Engineer: An arginine projects from a loop of our target, a bacterial thioredoxin, at the edge of the site where a designed nanobody sits.

The target sequence is MTELLTKETFLEKVFNFEKNKEWTFEGDVPCIIDFYADWCGPCKAIAPVLEALSEEYGGKINIYKVDTEKEQELSAAFAIRSIPSMLFCPAEGQPQMAQGALPKEQLEKIIEDVLKVTK

The starting nanobody is QVQLVETGGGLVQPGGSLRLSCTASGYTSGDSVMNWVRQAPGKGLEWLSGIIWSDDRPYYVDSVKGRFTISRDNAKNTLYLQMNSLQPDDTAVYFCARRDYTGGLIIMSIYWGQGTQVTVSS

Folding the sequences together gives this model.
Amino acid sequence: MTELLTKETFLEKVFNFEKNKEWTFEGDVPCIIDFYADWCGPCKAIAPVLEALSEEYGGKINIYKVDTEKEQELSAAFAIRSIPSMLFCPAEGQPQMAQGALPKEQLEKIIEDVLKVTK
Amino acid sequence: QVQLVETGGGLVQPGGSLRLSCTASGYTSGDSVMNWVRQAPGKGLEWLSGIIWSDDRPYYVDSVKGRFTISRDNAKNTLYLQMNSLQPDDTAVYFCARRDYTGGLIIMSIYWGQGTQVTVSS
């Protein structure tokens, strides 16, 4: 199941960019952040793929969503210039970001390579 | 090693204007994201505006839209923040921040300047 984040829950669960200048992951479980908007066709197309992945990985990863129309400071902090964009946050190390809708197989490869999680 | 130096801060009266500069050196290859971020006394960091170095498409948070303008001069490797209609609650240390793009998946390392003080008071 994917979960919607606000700025406040993003600060709690992912990265407190108000407190820290350097990346410090707040979560225990690796995560994906889907930056989207309701008007975005490709965002709508990828949403069911992300729901399926959330179920298939069974809590080994968290998949979150951020509404870029509502969360302006988040969009500014991560330089979201196009949607969808996805932020991949491993439990250890730096996050990585992908722009555009990706096929499921490519998402699975990034989950294994970047987040270090297998089904 | 990327180094960022901010200049242009100072004391200004309410309603006044300032232009901040952030000069970058030690660029790596690839594109980058540049941001202006401020920290008011006793407050957390507030991310105000950003721009992709190769793309002239800035974005702003609502609190500064219409008053602040981010721009760049590629020949001088300099990022600017034009601040108009300044008010006392704009008083803060202003930082520039940079994240590099390396193609494919984007690895986001953050570099920070030391900041420049802006004080808005009568």

How do the two meet?

Analyst: Every structure and outcome here is a computer prediction, untested by experiment. That arginine is target Arg81, and it faces the binder's CDR2 loop. CDR3 lies against target Phe78 and the strand carrying Gln96 and Met97, while the binder's framework meets target Phe17, Glu18, Lys21 and the helix around Glu73. Numbering is sequential along each chain, with no antibody scheme.

Engineer: Call the best design so far the parent sequence. What happens with I52D and I106L?

Analyst: Binder Ile52 rests against target Arg81, and binder Ile106 lies against target Met97, their backbones hydrogen bonded. The variant comes out ahead in the prediction and becomes the parent sequence. Asp52 adds a salt bridge to Arg81, while Leu106 only grazes the strand. Charge pairing is a plausible reason, but neither substitution is tested alone.

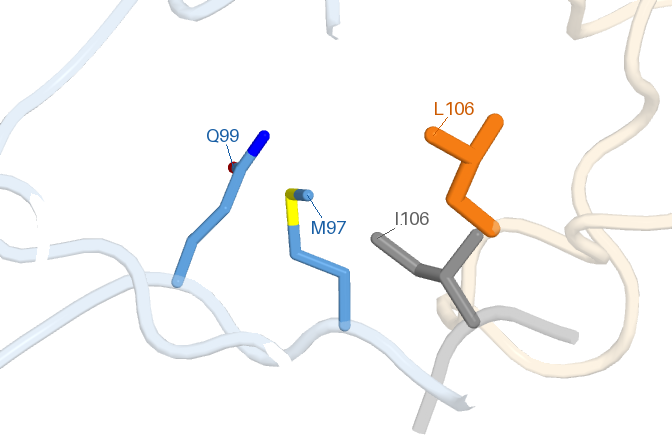
I106L beside target Met97 and Gln99, with the old side chain gray, the new one orange and target residues blue. Throughout, dashed lines are the polar contacts of just the one model drawn; only those that persist from model to model count as bonds in the text.

Engineer: What about L105S in CDR3?

Analyst: Leu105 brushes target Gln96 and Met97. The prediction is about level, so the parent sequence stays. Ser105 keeps a faint contact with Met97, and binder Tyr59 leaves target Ala79. The leucine probably buries too little surface here to be missed.

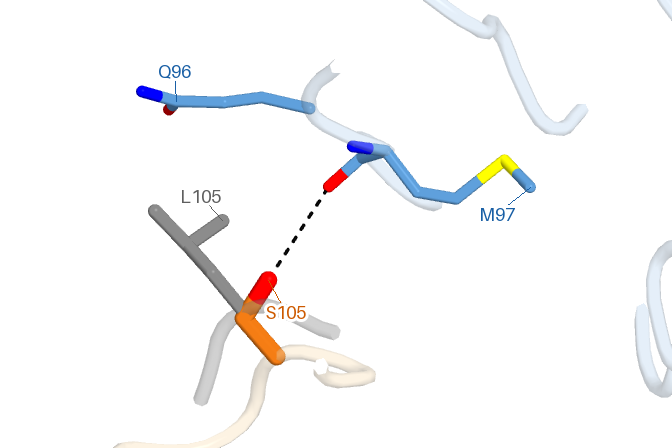
L105S near target Gln96 and Met97.

Engineer: And G50D with R99K?

Analyst: Gly50 in CDR2 has no lasting contact, while Arg99 in CDR3 hydrogen bonds to the backbone of target Ala77 and leans on Phe78. The calculation strongly disfavors the pair, and it is dropped. The binder takes a different pose, with Asp50 forming a salt bridge to target Arg81 and Lys99 bonding to the backbone of target Ala79. Adding a charged side chain where glycine has none may upset the original fit, though the lysine could also be responsible.

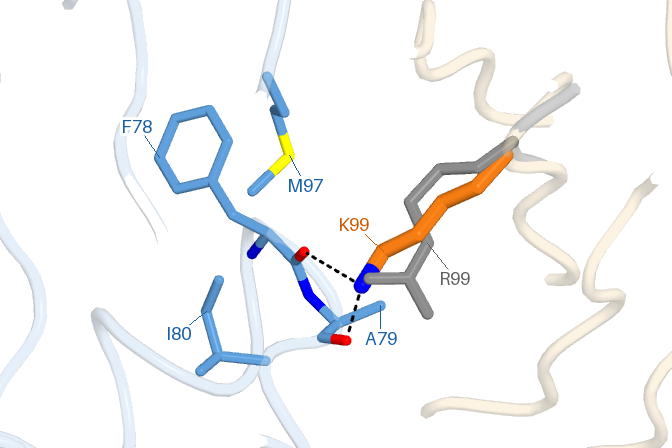
R99K with target Phe78, Ala79, Ile80 and Met97, the old binder laid onto the new pose.

Engineer: How does R57Y fare?

Analyst: Arg57 in CDR2 hydrogen bonds to the backbone of target Arg81. Predicted affinity is essentially unchanged, and the substitution is not kept. Tyr57 makes no consistent contact. Losing the bond may be offset by removing a positive charge near the target's arginine.

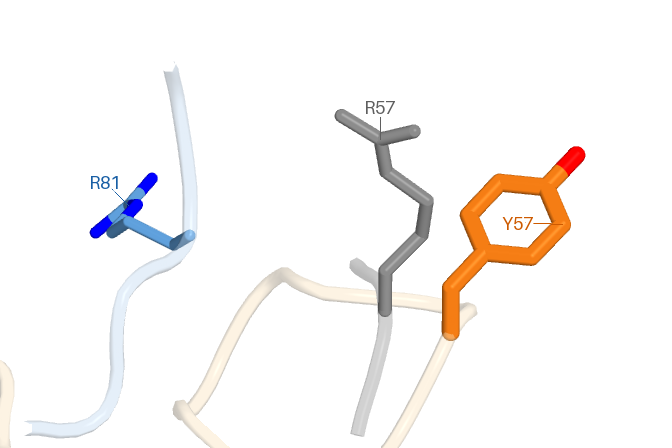
R57Y beside target Arg81.

Engineer: What does I110Y do?

Analyst: Ile110 in CDR3 skims target Lys21 and Glu22. The variant comes out neither ahead nor behind, so isoleucine remains. Tyr110 reaches the backbone of target Ala77 with a hydrogen bond, and binder Tyr59 trades target Ala79 for Gln72. This looks like a rearrangement of contacts without net benefit.

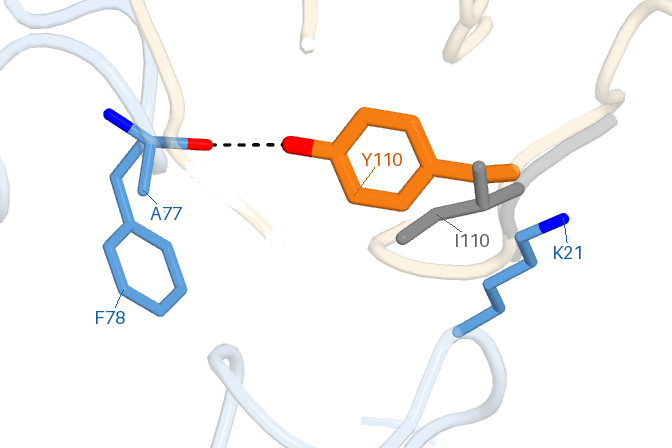
I110Y with target Lys21, Ala77 and Phe78.

Engineer: What about Y101R?

Analyst: Tyr101 in CDR3 has only glancing contact with target Arg81 and Gln99. The calculation is indifferent, and the parent sequence stands. Arg101 just reaches Gln99, so neither side chain seems to contribute much in this pose.

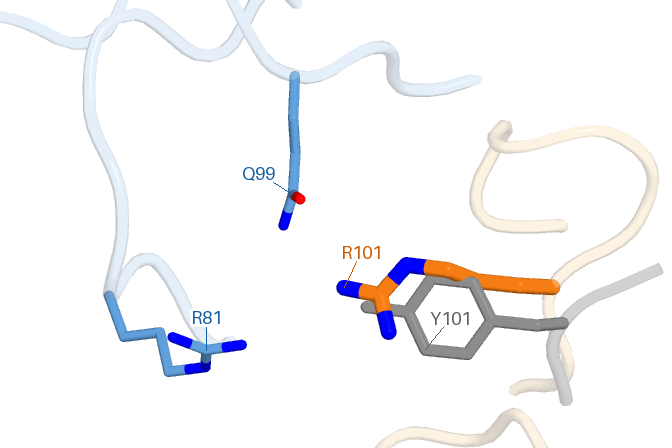
Y101R near target Arg81 and Gln99.

Engineer: Suppose S54D is combined with L106I?

Analyst: Ser54 in CDR2 has no regular partner, and Leu106 sits loosely by target Gln96 and Met97. The pair is expected to leave affinity about the same and is not adopted. Asp54 forms a salt bridge with target Arg81, and Ile106 recovers the backbone bond and close contact with Met97. These added contacts do not explain the flat result, although Arg81 already has acidic partners and may gain little from another.

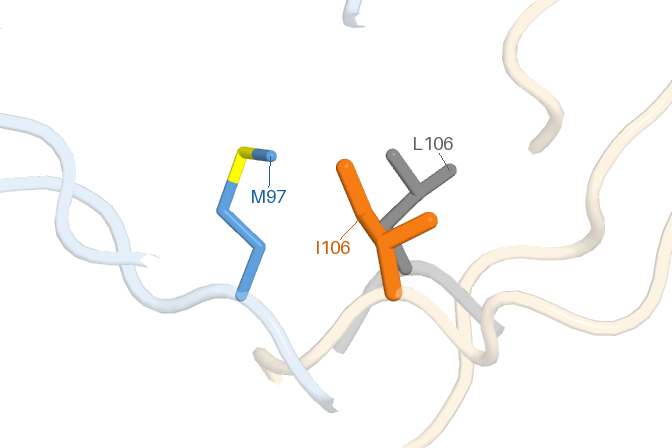
L106I beside target Met97.

Engineer: And D52S with Y101L?

Analyst: Binder Asp52 holds its salt bridge to target Arg81, while Tyr101 grazes that arginine and target Gln99. The prediction shows no real difference, so neither substitution is carried forward. Ser52 only brushes Arg81, and Leu101 has no stable contact. The salt bridge appears dispensable in this combination, which cautions against crediting it alone for the earlier gain.

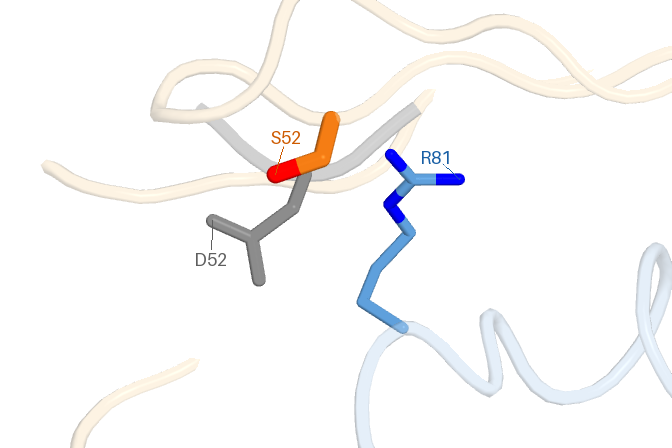
D52S beside target Arg81.

Engineer: What comes of N35S and Y59F?

Analyst: Asn35 in CDR1 hydrogen bonds to the backbone of target Ala76, and Tyr59 in CDR2 covers target Ala76 and Ala79. This variant roughly ties with the parent sequence in the calculation and is set aside. Ser35 loses the bond, while Phe59 lies against target Gln72 and Ala76. Apparently neither that bond nor the tyrosine hydroxyl is essential while a ring still covers the helix.

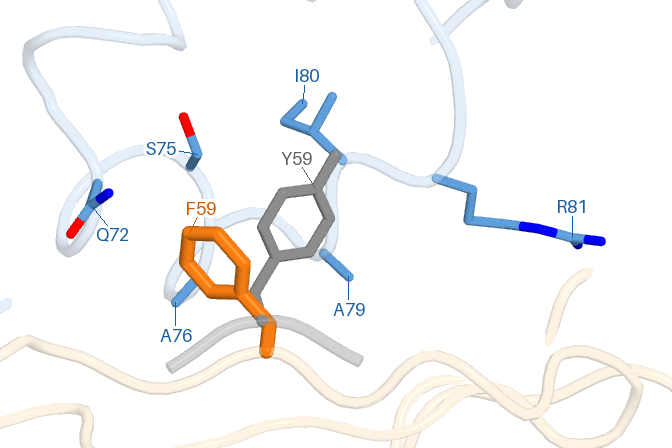
Y59F with target Gln72, Ser75, Ala76, Ala79, Ile80 and Arg81.

Engineer: How about W53Y together with L106I?

Analyst: Trp53 in CDR2 has no persistent contact, and Leu106 lightly meets target Gln96 and Met97. Expected affinity hardly moves, and the parent sequence is retained. Tyr53 also finds no partner, while Ile106 bonds to the Met97 backbone and rests against target Met97 and Gln99. In both pairings, then, restoring isoleucine tightens the local contact without a computed advantage.

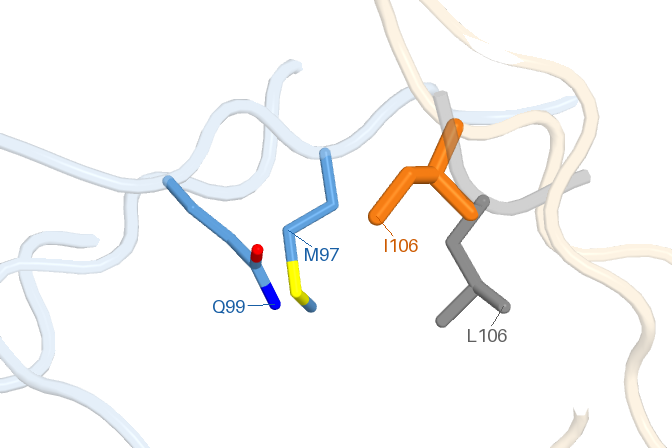
L106I with target Met97 and Gln99.

Engineer: What happens with M108Y?

Analyst: Met108 in CDR3 nestles among target Phe78, Leu87 and Pro95. The variant comes out far behind in the prediction and is discarded. The binder cannot be placed reliably, so there are no new contacts to interpret. A flexible, nonpolar methionine probably fits this hydrophobic patch in a way that a rigid ring with a hydroxyl cannot.

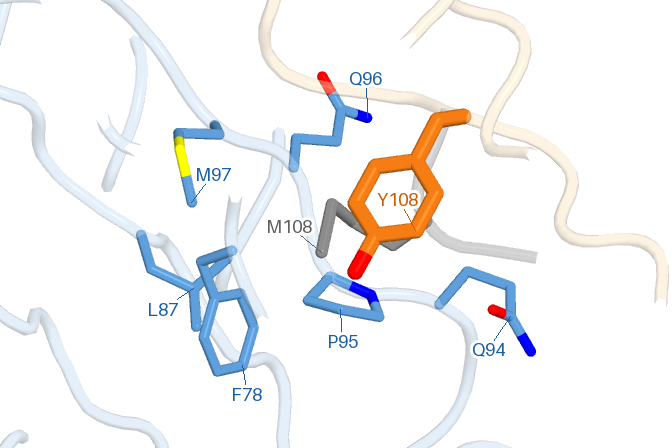
M108Y laid onto the earlier design's pose, with target Phe78, Leu87, Gln94, Pro95, Gln96 and Met97.

Engineer: And V33L in CDR1?

Analyst: Val33 sits against target Ala79. The calculation has no clear preference, so valine stays. Leu33 extends the contact to target Phe78, and binder Leu106 settles against target Met97. There seems to be room for a larger aliphatic side chain, but little reward.

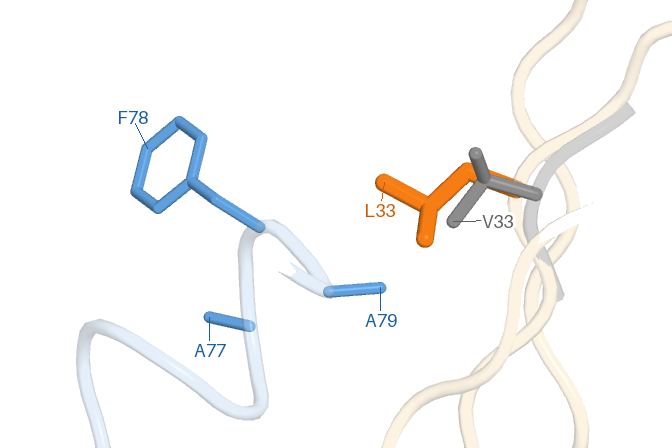
V33L with target Ala77, Phe78 and Ala79.

Engineer: What about its neighbor, S32N?

Analyst: Ser32 makes no sustained contact with the target. The substitution is favored by the calculation and enters the parent sequence. Asn32 makes none either, although binder Met108 gains contact with target Met97. An indirect effect on loop shape is possible, but the local contacts offer no explanation.

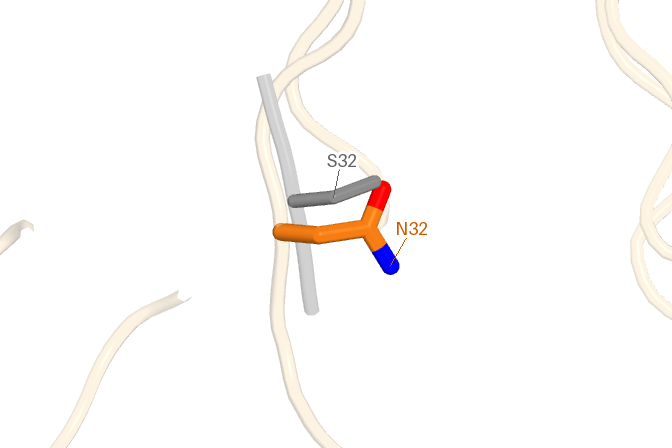
S32N, with no target residue close enough to be drawn.

Engineer: What do R99V and L105D do together?

Analyst: Binder Arg99 bonds to the backbone of target Ala77, and Leu105 skims target Gln96 and Met97. The pair is expected to enhance affinity greatly, and both substitutions are carried forward. The pose shifts, with Val99 against target Phe78 and Asp105 hydrogen bonding through its backbone to Gln96. Binder Asp31 gains a salt bridge to target Arg81, and binder Tyr59 meets target Glu73. Binder Trp47 bonds to the backbone of target Phe17 while releasing Glu73 and Ala76, and binder Asn35 loses its bond to Ala76.

A compact nonpolar residue may suit Phe78 better than a long charged one, letting the interface resettle. Still, no variant separates the two substitutions.

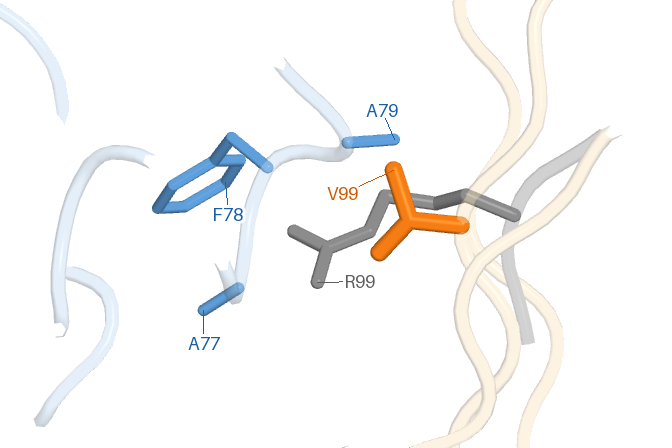
R99V with target Ala77, Phe78 and Ala79, the old binder laid onto the new pose.

Engineer: How do I107N and M108F fare?

Analyst: Binder Ile107 lies against target Gln94 and Gln96. Met108 now touches target Trp23 and Pro95, and its backbone bonds to Gln94 and Pro95. The variant is heavily disfavored by the calculation and is not kept. Asn107 retains only Gln96. Phe108 keeps Trp23 and Pro95 and adds target Phe78, but loses the Gln94 bond, and binder Tyr101 loses contact with target Leu87. As with tyrosine, a ring may fit poorly at 108, though losing the nonpolar isoleucine could matter too.

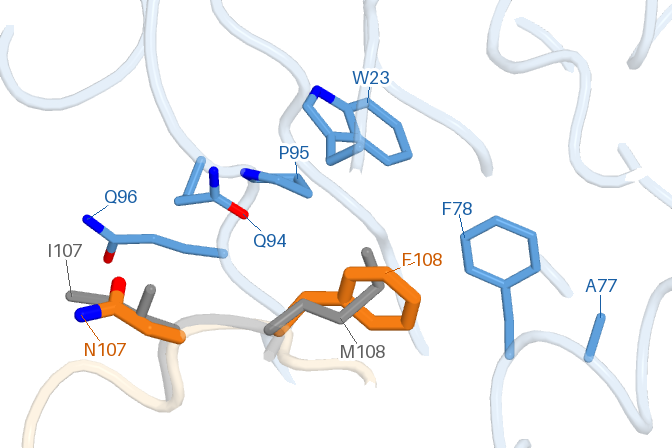
M108F and I107N with target Trp23, Ala77, Phe78, Gln94, Pro95 and Gln96.

Engineer: And D105H with I110G?

Analyst: Asp105 has its backbone bond to target Gln96, and Ile110 now rests on target Phe15. The prediction puts this variant far behind, leaving the parent sequence in place. His105 touches and hydrogen bonds to Gln96, while Gly110 loses Phe15 and only grazes target Glu22. Binder Tyr59 also loses target Glu73 and Ala77. Glycine may cost hydrophobic contact and loosen CDR3, but the histidine's share is unknown.

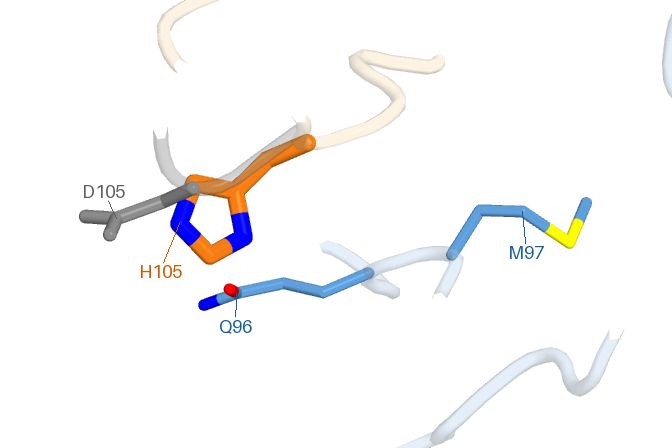
D105H beside target Gln96 and Met97.

Engineer: Which design is best overall?

Analyst: The one carrying S32N, I52D, R99V, L105D and I106L. It comes out far ahead of the start, with a confidently predicted interface.

Its sequence is QVQLVETGGGLVQPGGSLRLSCTASGYTSGDNVMNWVRQAPGKGLEWLSGIDWSDDRPYYVDSVKGRFTISRDNAKNTLYLQMNSLQPDDTAVYFCARVDYTGGDLIMSIYWGQGTQVTVSS

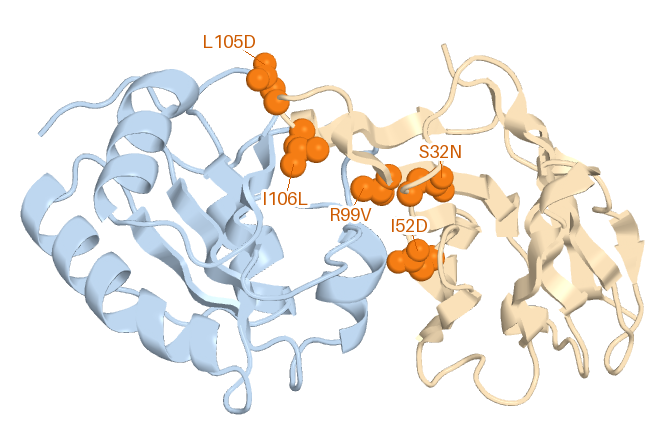
The whole final complex, with the target pale blue, the binder pale orange and side chains that differ from the start as orange spheres.

Engineer: So what does this target want from a binder?

Analyst: The predictions favor a nonpolar center, with compact Val99 on target Phe78, flexible Met108 against target Trp23 and Pro95, and Ile110 on target Phe15. In this pose binder Tyr101 covers target Ala79, Leu87 and Met97. Binder residues 105 to 108 follow the target from Gln94 to Met97 through backbone bonds, with aspartate at 105 and aliphatic side chains at 106 and 107.

Around that center, target Arg81 takes acidic or polar partners, here Asp31, Asp52 and Ser54, and an aromatic ring at binder position 59 covers the helix. Large hydrophobic framework residues, Leu45, Trp47, Phe95 and Trp112, hold the target loop from Phe17 to Lys21, though no variant tests them.

The calculation argues against aromatic rings at 108, most directly tyrosine, and against the pairs G50D with R99K, I107N with M108F, and D105H with I110G. An extra salt bridge or hydrogen bond often brings no predicted gain, so judge a substitution by how the whole interface fits.